Target, a histidine kinase from Gluconacetobacter (possibly just one domain of it): MTDKTESNDAESSAGAHRTRRVLHDVRGLLSPAVLMADKLTTHPDPQVRDAAECILNAVEQAVGRLKDLVPQPEPG

Starting binder, a 124-residue nanobody: DVQLVESGGGLVHPGGSLRLSCAASGRTFSIAGIGWFRQAPGKDREFVAAIRLVIELPYYADSVQGRFTISRDNDKNSVYLQMNSLKPEDTAVYYCAASLNPARLMRGERYDYWGRGTQVTVSS

Predicted complex (target, then binder):
């Protein structure tokens, strides 16, 4: 299993690690916003509750699209 | 369509520790969150902890905050509940549950799939 494509595999692995680091950083940046939106889902004003759920859905979808860029290893 | 299997329960003395595992299989790609709930004899099931899988953000009931830690193994379809400083009032059957909806993961009615439960007993 050794040929010149091993360096390309190493570069693909390095790119995957960079993408995982960005994903980690984005999750950390968004966590306070998600926590605040979660608290607002019990707010007495229904317009506030609806906005909070919209924010949560949008954040989940955006991070999910970013997560789709990270190759997943086969589980063993 | 999703199967959840809990393990790691047992008997411990007060102050002891246990680590519960929840293994998910089947169509796990759609799961937004994994939660732990518990039910003691004669009581209603209550929320313990949950984790959002996409954001990886944990939530805890006030009664377990600081003593329990929920975590996920990125290389496995498993979620763990590390339970430290166990008290007799932690005695219950612990259930793992999975939700397809990211909102309000602290509410049991939001969970679509449930495991069979694992017994935790904290006794002198």
């Amino acid at each position: 299993m050794t040929d010149k494509t091993e360096s390309n595999d190493a570069e693909s692995s390095a790119g995957a690690h960079r993408t995982r680091r960005v994903l980690h950083d984005v999750r950390g940046l968004l966590s306070p916003a998600v926590l605040m939106a979660d608290k607002l889902t019990t707010h007495p004003d229904p317009q506030v509750r609806d906005a909070a759920e919209c924010i949560l859905n949008a954040v989940e979808q955006a991070v999910g699209r970013l997560k789709d860029l990270v190759p997943q290893p086969e589980p063993g | 369509d999703v199967q959840l299997v809990e393990s790691g329960g047992g008997l411990v003395h007060p102050g002891g520790s246990l680590r519960l595992s929840c293994a998910a299989s089947g169509r796990t790609f759609s799961i937004a969150g994994i939660g732990w709930f518990r039910q003691a004899p004669g009581k209603d099931r209550e929320f313990v902890a949950a984790i959002r899988l996409v954001i990886e953000l944990p939530y805890y009931a006030d009664s377990v905050q600081g003593r329990f830690t929920i975590s996920r193994d990125n290389d496995k379809n498993s979620v763990y509940l590390q339970m430290n400083s166990l008290k007799p009032e932690d005695t219950a059957v612990y259930y793992c549950a999975a939700s397809l909806n990211p909102a309000r993961l602290m509410r049991g009615e939001r969970y679509d799939y449930w495991g069979r439960g694992t017994q935790v007993t904290v006794s002198s």

The site lay on the target's helices, where hydrophobic Val34, Leu35, Leu56 and Val63 sat among acidic Asp38, Glu53 and Glu60 and basic Arg27 and Lys67. The nanobody met it mainly through its CDR2 and CDR3 loops, numbered here sequentially along the chain. Every structure and binding verdict below came from computation, with no experimental measurement behind it. Each step was made on the best design so far, which I call the template.

The first step substituted Arg52 to His and Leu57 to Val, both in CDR2, and the predicted change in binding was a decrease. The binder's Arg52 had rested on the target's Val34 and formed salt bridges with Asp38 and Glu60, while its Leu57 covered Val34 and Leu35. Histidine is shorter and mostly neutral, and valine has less reach, so either could have undermined the fit. The variant could not be placed reliably.

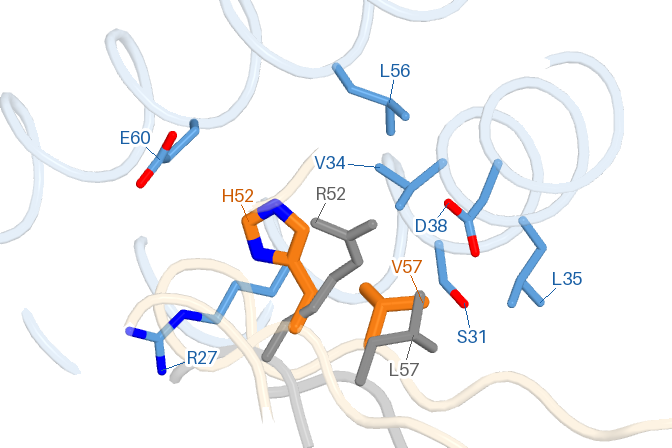
Arg52 to His and Leu57 to Val near the target's Val34, Leu35, Asp38 and Glu60, with old side chains gray, new ones orange and target residues blue. Throughout, dashed lines are the polar contacts of just the one model drawn; only those that persist from model to model count as bonds in the text.

With Ile55 to Arg in CDR2 and Ala103 to Lys in CDR3, the binder's predicted hold on the target loosened. Ile55 had lain against the target's Val63, and Ala103 had only grazed its Glu53. No dependable pose emerged. Lysine might have suited that acid, but arginine put a charge on a hydrophobic contact near the target's Arg27, which may have outweighed any benefit.

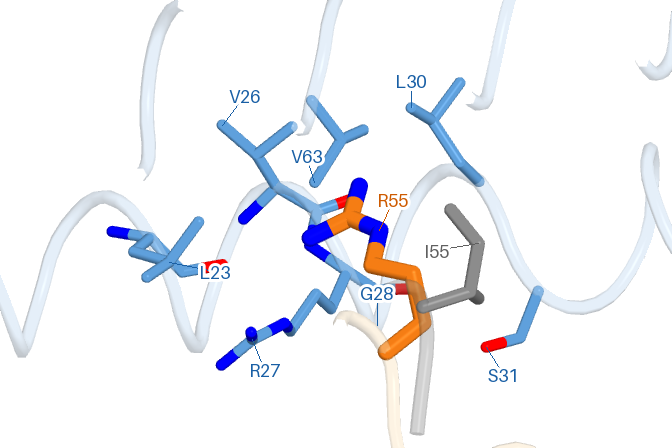
Ile55 to Arg, laid onto the template's pose, near the target's Arg27 and Val63.

Consider next Val54 to Ala, Tyr59 to Gly and Pro102 to Asn, which together tended to worsen modelled binding. In CDR2, Val54 had touched the target's Glu60 and Val63, with a backbone hydrogen bond to Arg27, and Tyr59 had leaned on Asp38. Pro102 in CDR3 had also met Glu60. Trimming side chains while loosening both loops could explain why the binding mode became uncertain.

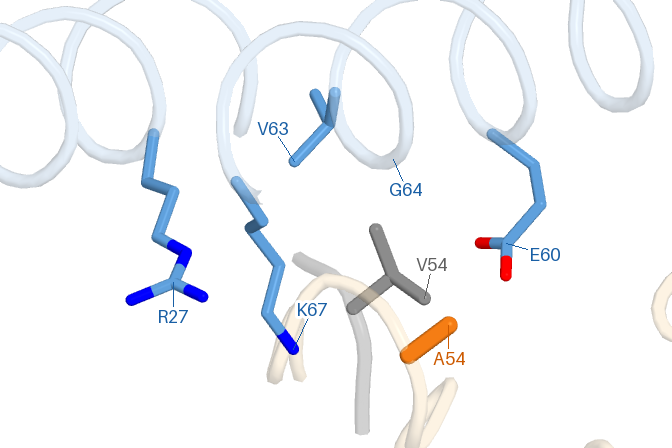
Val54 to Ala beside the target's Arg27, Glu60 and Val63.

Carrying Arg52 to Tyr and Arg104 to Tyr, the binder formed a weaker predicted interaction than the template did. Arg104 in CDR3 had paired with the target's Glu53, and Arg52 with Asp38 and Glu60. Neutral, rigid rings could not reproduce those salt bridges, and no convincing complex appeared, though the pair did not reveal which arginine mattered.

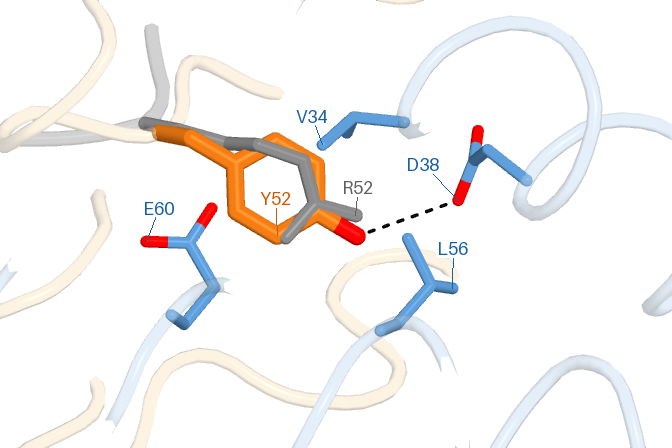
Arg52 to Tyr among the target's Val34, Asp38 and Glu60.

For Val54 to Thr with Glu56 to Asp, the computed effect on binding was a decline. The binder's Glu56, in CDR2, had lain along the target's Arg27 and formed a salt bridge with it. Aspartate kept the charge on a shorter arm, while threonine kept valine's branched shape near the target's Glu60 and Val63. Both substitutions were mild, and the old contacts did not clearly explain why the pose became unreliable.

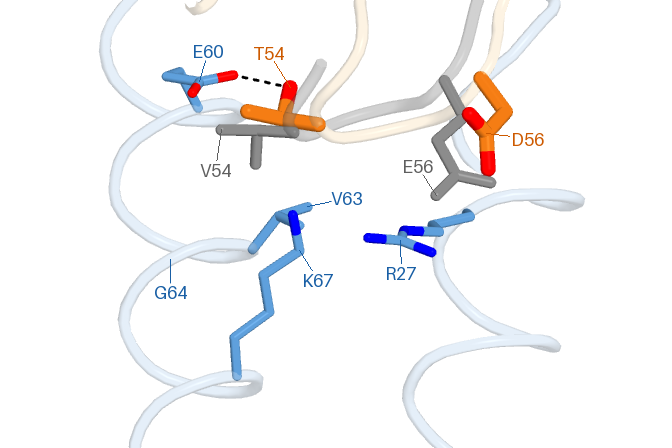
Val54 to Thr and Glu56 to Asp near the target's Arg27, Glu60 and Val63.

With Ile55 to Trp and Tyr59 to Arg, the modelled grip slackened. Arginine looked a reasonable partner for the target's Asp38, where the tyrosine had rested, but tryptophan needed far more room than isoleucine had occupied against Val63. Crowding was one possible cause, although there was no trustworthy pose in which to check it.

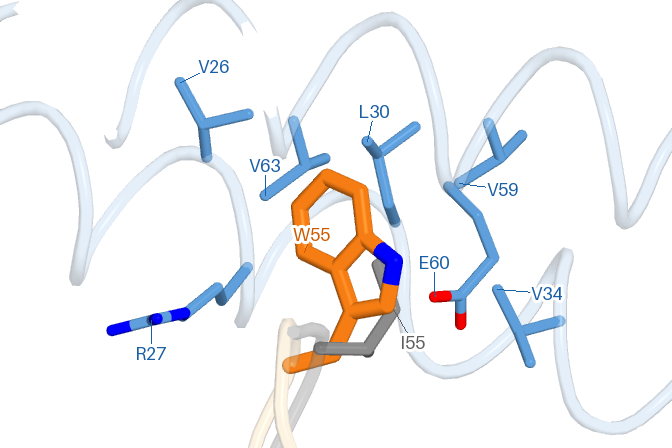
Ile55 to Trp, laid onto the template's pose, near the target's Arg27, Val34 and Val63.

Then take Arg52 to Ser, Tyr59 to Thr and Arg104 to Ala, a combination that lowered predicted binding. These binder residues had between them engaged the target's Asp38, Glu53 and Glu60. The short replacements probably left that acidic stretch with too few partners, and the nanobody found no well-defined position.

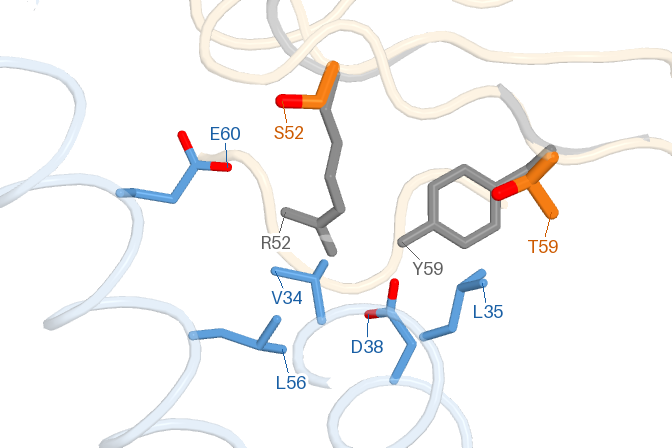
Arg52 to Ser and Tyr59 to Thr, laid onto the template's pose, near the target's Val34, Leu35, Asp38 and Glu60.

Bearing Ile55 to Val and Arg104 to Lys, the binder was expected to interact more weakly than the template. Valine offered less surface to the target's Val63, and lysine kept the charge facing Glu53 but changed the hydrogen-bonding geometry. Even these conservative substitutions left the placement in doubt, suggesting that the starting interface had little margin.

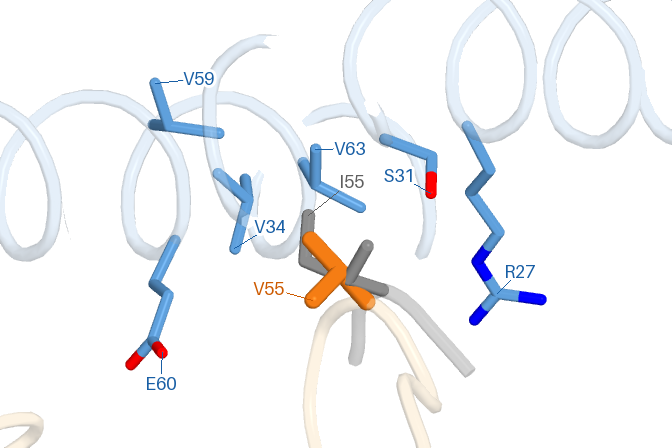
Ile55 to Val near the target's Arg27, Val34 and Val63.

For Val54 to Ser with Tyr59 to Asn, the predicted change in binding was a large increase. Ser54 kept the backbone hydrogen bond to the target's Arg27 and traded valine's packing on Glu60 and Val63 for a hydrogen bond to Glu60. Asn59 hydrogen-bonded to Asp38, which tyrosine had merely leaned on, and also touched Leu35. Small polar groups apparently suited these acids, though neither substitution was tested alone.

Elsewhere, the binder's Ile55 settled against the target's Arg27, and its Met106 against Asp38. The binder's Glu56 lost its contact and salt bridge with Arg27, while framework Arg72 was no longer close to the target's like-charged Lys67. This design became the template.

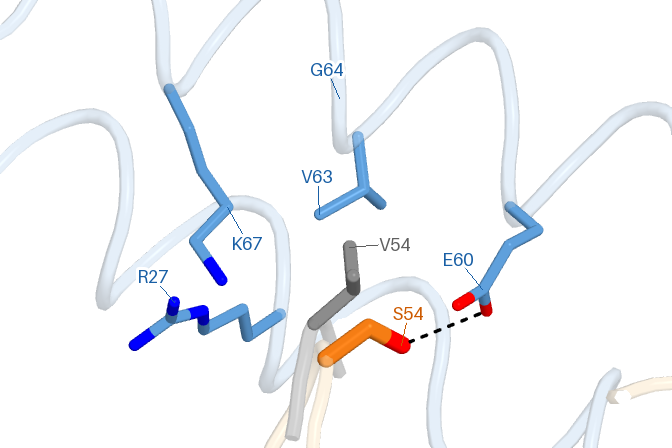
Val54 to Ser beside the target's Arg27, Glu60 and Val63.

With Arg52 to His and Arg104 to Tyr, the computed hold loosened sharply. In this template, Arg52 lay on the target's Val34 and paired with Asp38, while Arg104 both lay against Glu53 and paired with it. The variant had no credible pose, so the new hydrogen bonds seemed unable to compensate for replacing both arginines with rings.

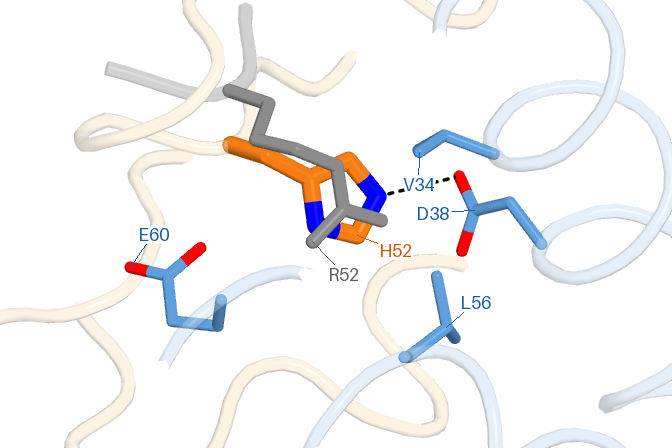
Arg52 to His among the target's Val34, Asp38 and Glu60.

Consider Ile55 to Leu with Arg110 to Lys, which tended to improve modelled binding. Leu55 touched the same target residues as isoleucine had, Arg27, Val34 and Val63, so any benefit there presumably came from a better-fitting shape. Position 110 in CDR3 had no lasting contact before or after, although the binder's Arg107 gained a salt bridge to the target's Glu53. The contacts did not settle the credit, and both substitutions were carried forward.

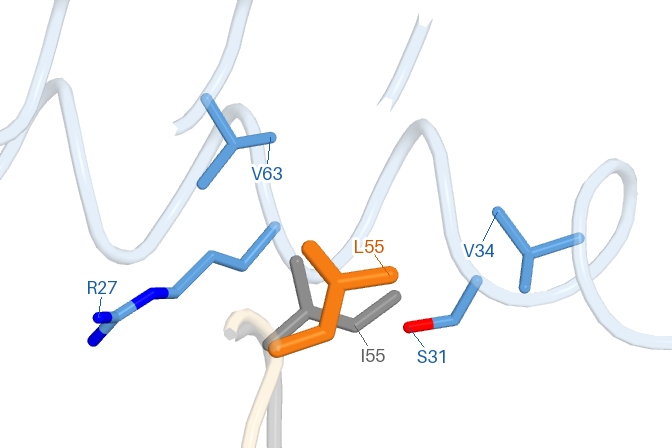
Ile55 to Leu against the target's Arg27, Ser31, Val34 and Val63.

Carrying Leu55 to Ile and Pro102 to Asp, the binder made a far weaker predicted interaction than the template, with no secure pose. Isoleucine had already fitted against the target's Arg27, Val34 and Val63 in the previous template, so suspicion fell mainly on the aspartate. It removed proline's rigidity and put a negative charge where the binder had touched the target's Glu60.

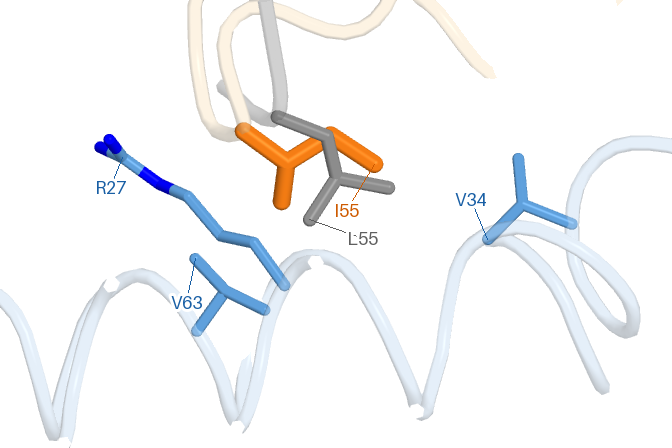
Leu55 to Ile near the target's Arg27, Val34 and Val63.

For Ser54 to Val with Pro102 to Tyr, the computed result was a steep drop in binding. Both binder positions had faced the target's Glu60. Valine could not offer serine's side-chain hydrogen bond, and tyrosine replaced a compact ring with a bulky one. Disturbing both contacts with that glutamate plausibly accounted for the loss of a reliable pose.

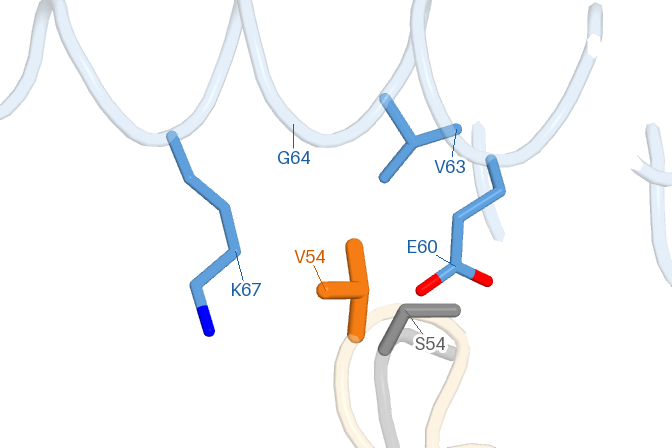
Ser54 to Val near the target's Glu60, Val63 and Lys67.

With Leu55 to Tyr, Leu57 to Ile and Asn101 to Leu, the predicted grip weakened greatly. The binder's Leu55 had covered the target's Arg27, Val34 and Val63, and its Leu57 had covered Ser31, Val34 and Leu35. Asn101 in CDR3 had only brushed the target's Asn57. The pose became uncertain, perhaps because added bulk and altered branching spoiled the fit around Val34.

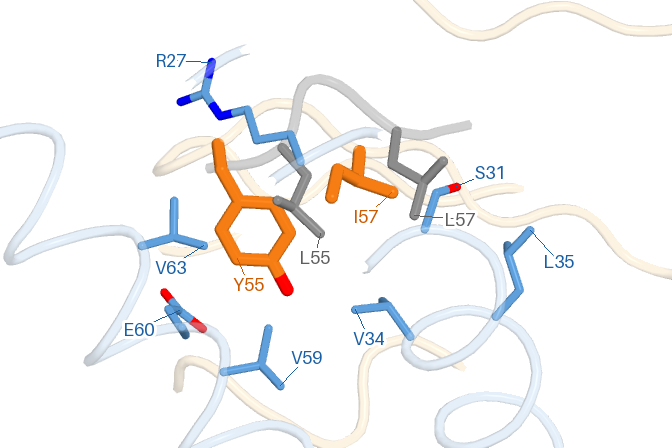
Leu55 to Tyr and Leu57 to Ile near the target's Arg27, Ser31, Val34, Leu35 and Val63.

Now take Arg52 to Phe and Leu57 to Tyr, which markedly worsened modelled binding. Phenylalanine gave up the salt bridge to the target's Asp38, and tyrosine brought a broad ring to the Ser31, Val34 and Leu35 surface that leucine had fitted. No firm placement was found, and either lost charge or crowding could have been responsible.

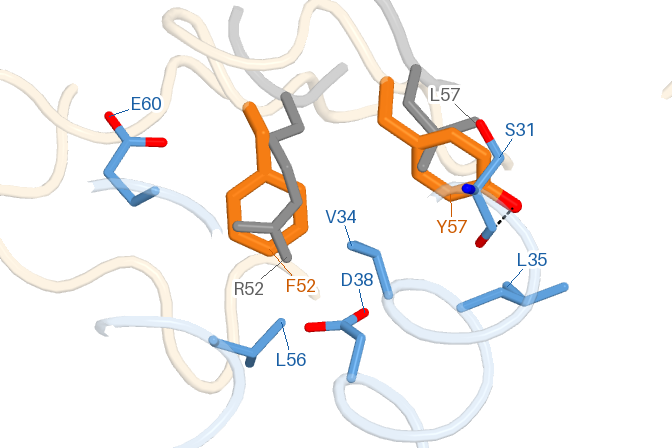
Arg52 to Phe and Leu57 to Tyr near the target's Ser31, Val34, Leu35 and Asp38.

Bearing Ser99 to Val, Ala103 to Thr and Arg104 to Gln, all in CDR3, the binder formed a stronger predicted interaction than the template. Thr103 kept alanine's contact with the target's Glu53 and extended it to Leu56. Gln104 replaced arginine's packing and salt bridge at Glu53 with a hydrogen bond, while position 99 made no persistent contact in either form.

The binder's Arg107 also lost its salt bridge to Glu53, so that acid apparently did not need a charged partner. Meanwhile, the binder's Arg52 regained its starting salt bridge to the target's Glu60, and Ser54 added a backbone hydrogen bond to Lys67. All three substitutions were kept, with the credit unresolved among them.

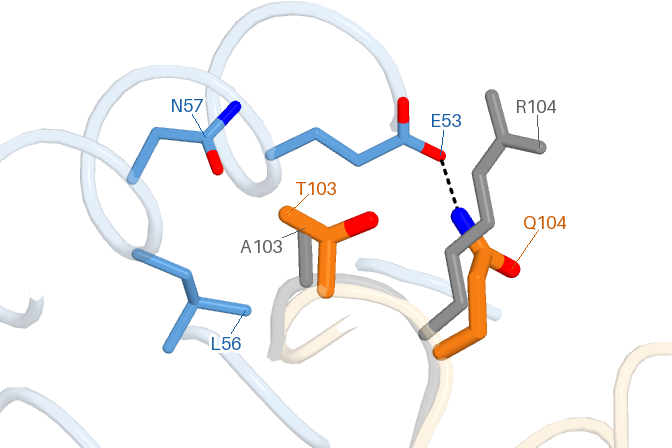
Ala103 to Thr and Arg104 to Gln beside the target's Glu53, Leu56 and Asn57.

That last design was the best overall, with a confidently modelled interface and far better predicted binding than the start. It carried Ser54, Leu55, Asn59, Val99, Thr103, Gln104 and Lys110.

Final sequence: DVQLVESGGGLVHPGGSLRLSCAASGRTFSIAGIGWFRQAPGKDREFVAAIRLSLELPNYADSVQGRFTISRDNDKNSVYLQMNSLKPEDTAVYYCAAVLNPTQLMRGEKYDYWGRGTQVTVSS

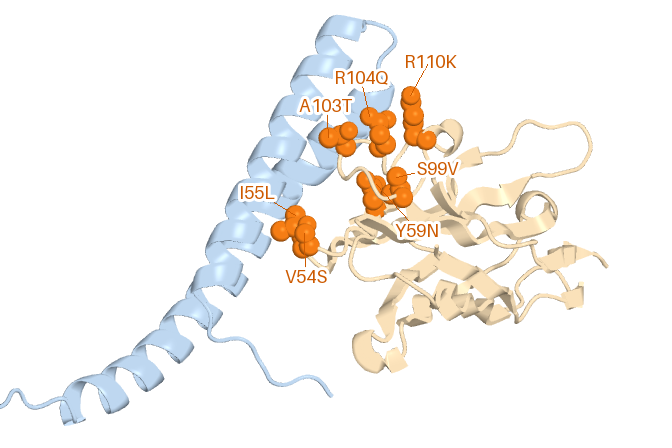
The final complex, with the target pale blue, the binder pale orange and side chains that differ from the start as orange spheres.

For this target, the predictions favored a binder with leucines at 55 and 57 over the hydrophobic patch of Val34, Leu35 and Val63, and Arg52 reaching both Asp38 and Glu60. Around that core, they favored neutral hydrogen-bonding groups facing the target's acids: Ser54 at Glu60, Asn59 at Asp38 and Gln104 at Glu53. The binder's compact Pro102 and Thr103 supplied packing along Glu60, Glu53 and Leu56, with Met106 against Asp38. Its Arg107 ended up near the target's like-charged Arg49, a possible remaining weakness.

The predictions disfavored every variant that replaced Arg52, Leu57 or Pro102, or put an aromatic or charged side chain at 55. Those substitutions always came with others, so they are best read as things to avoid provisionally when building on this pose.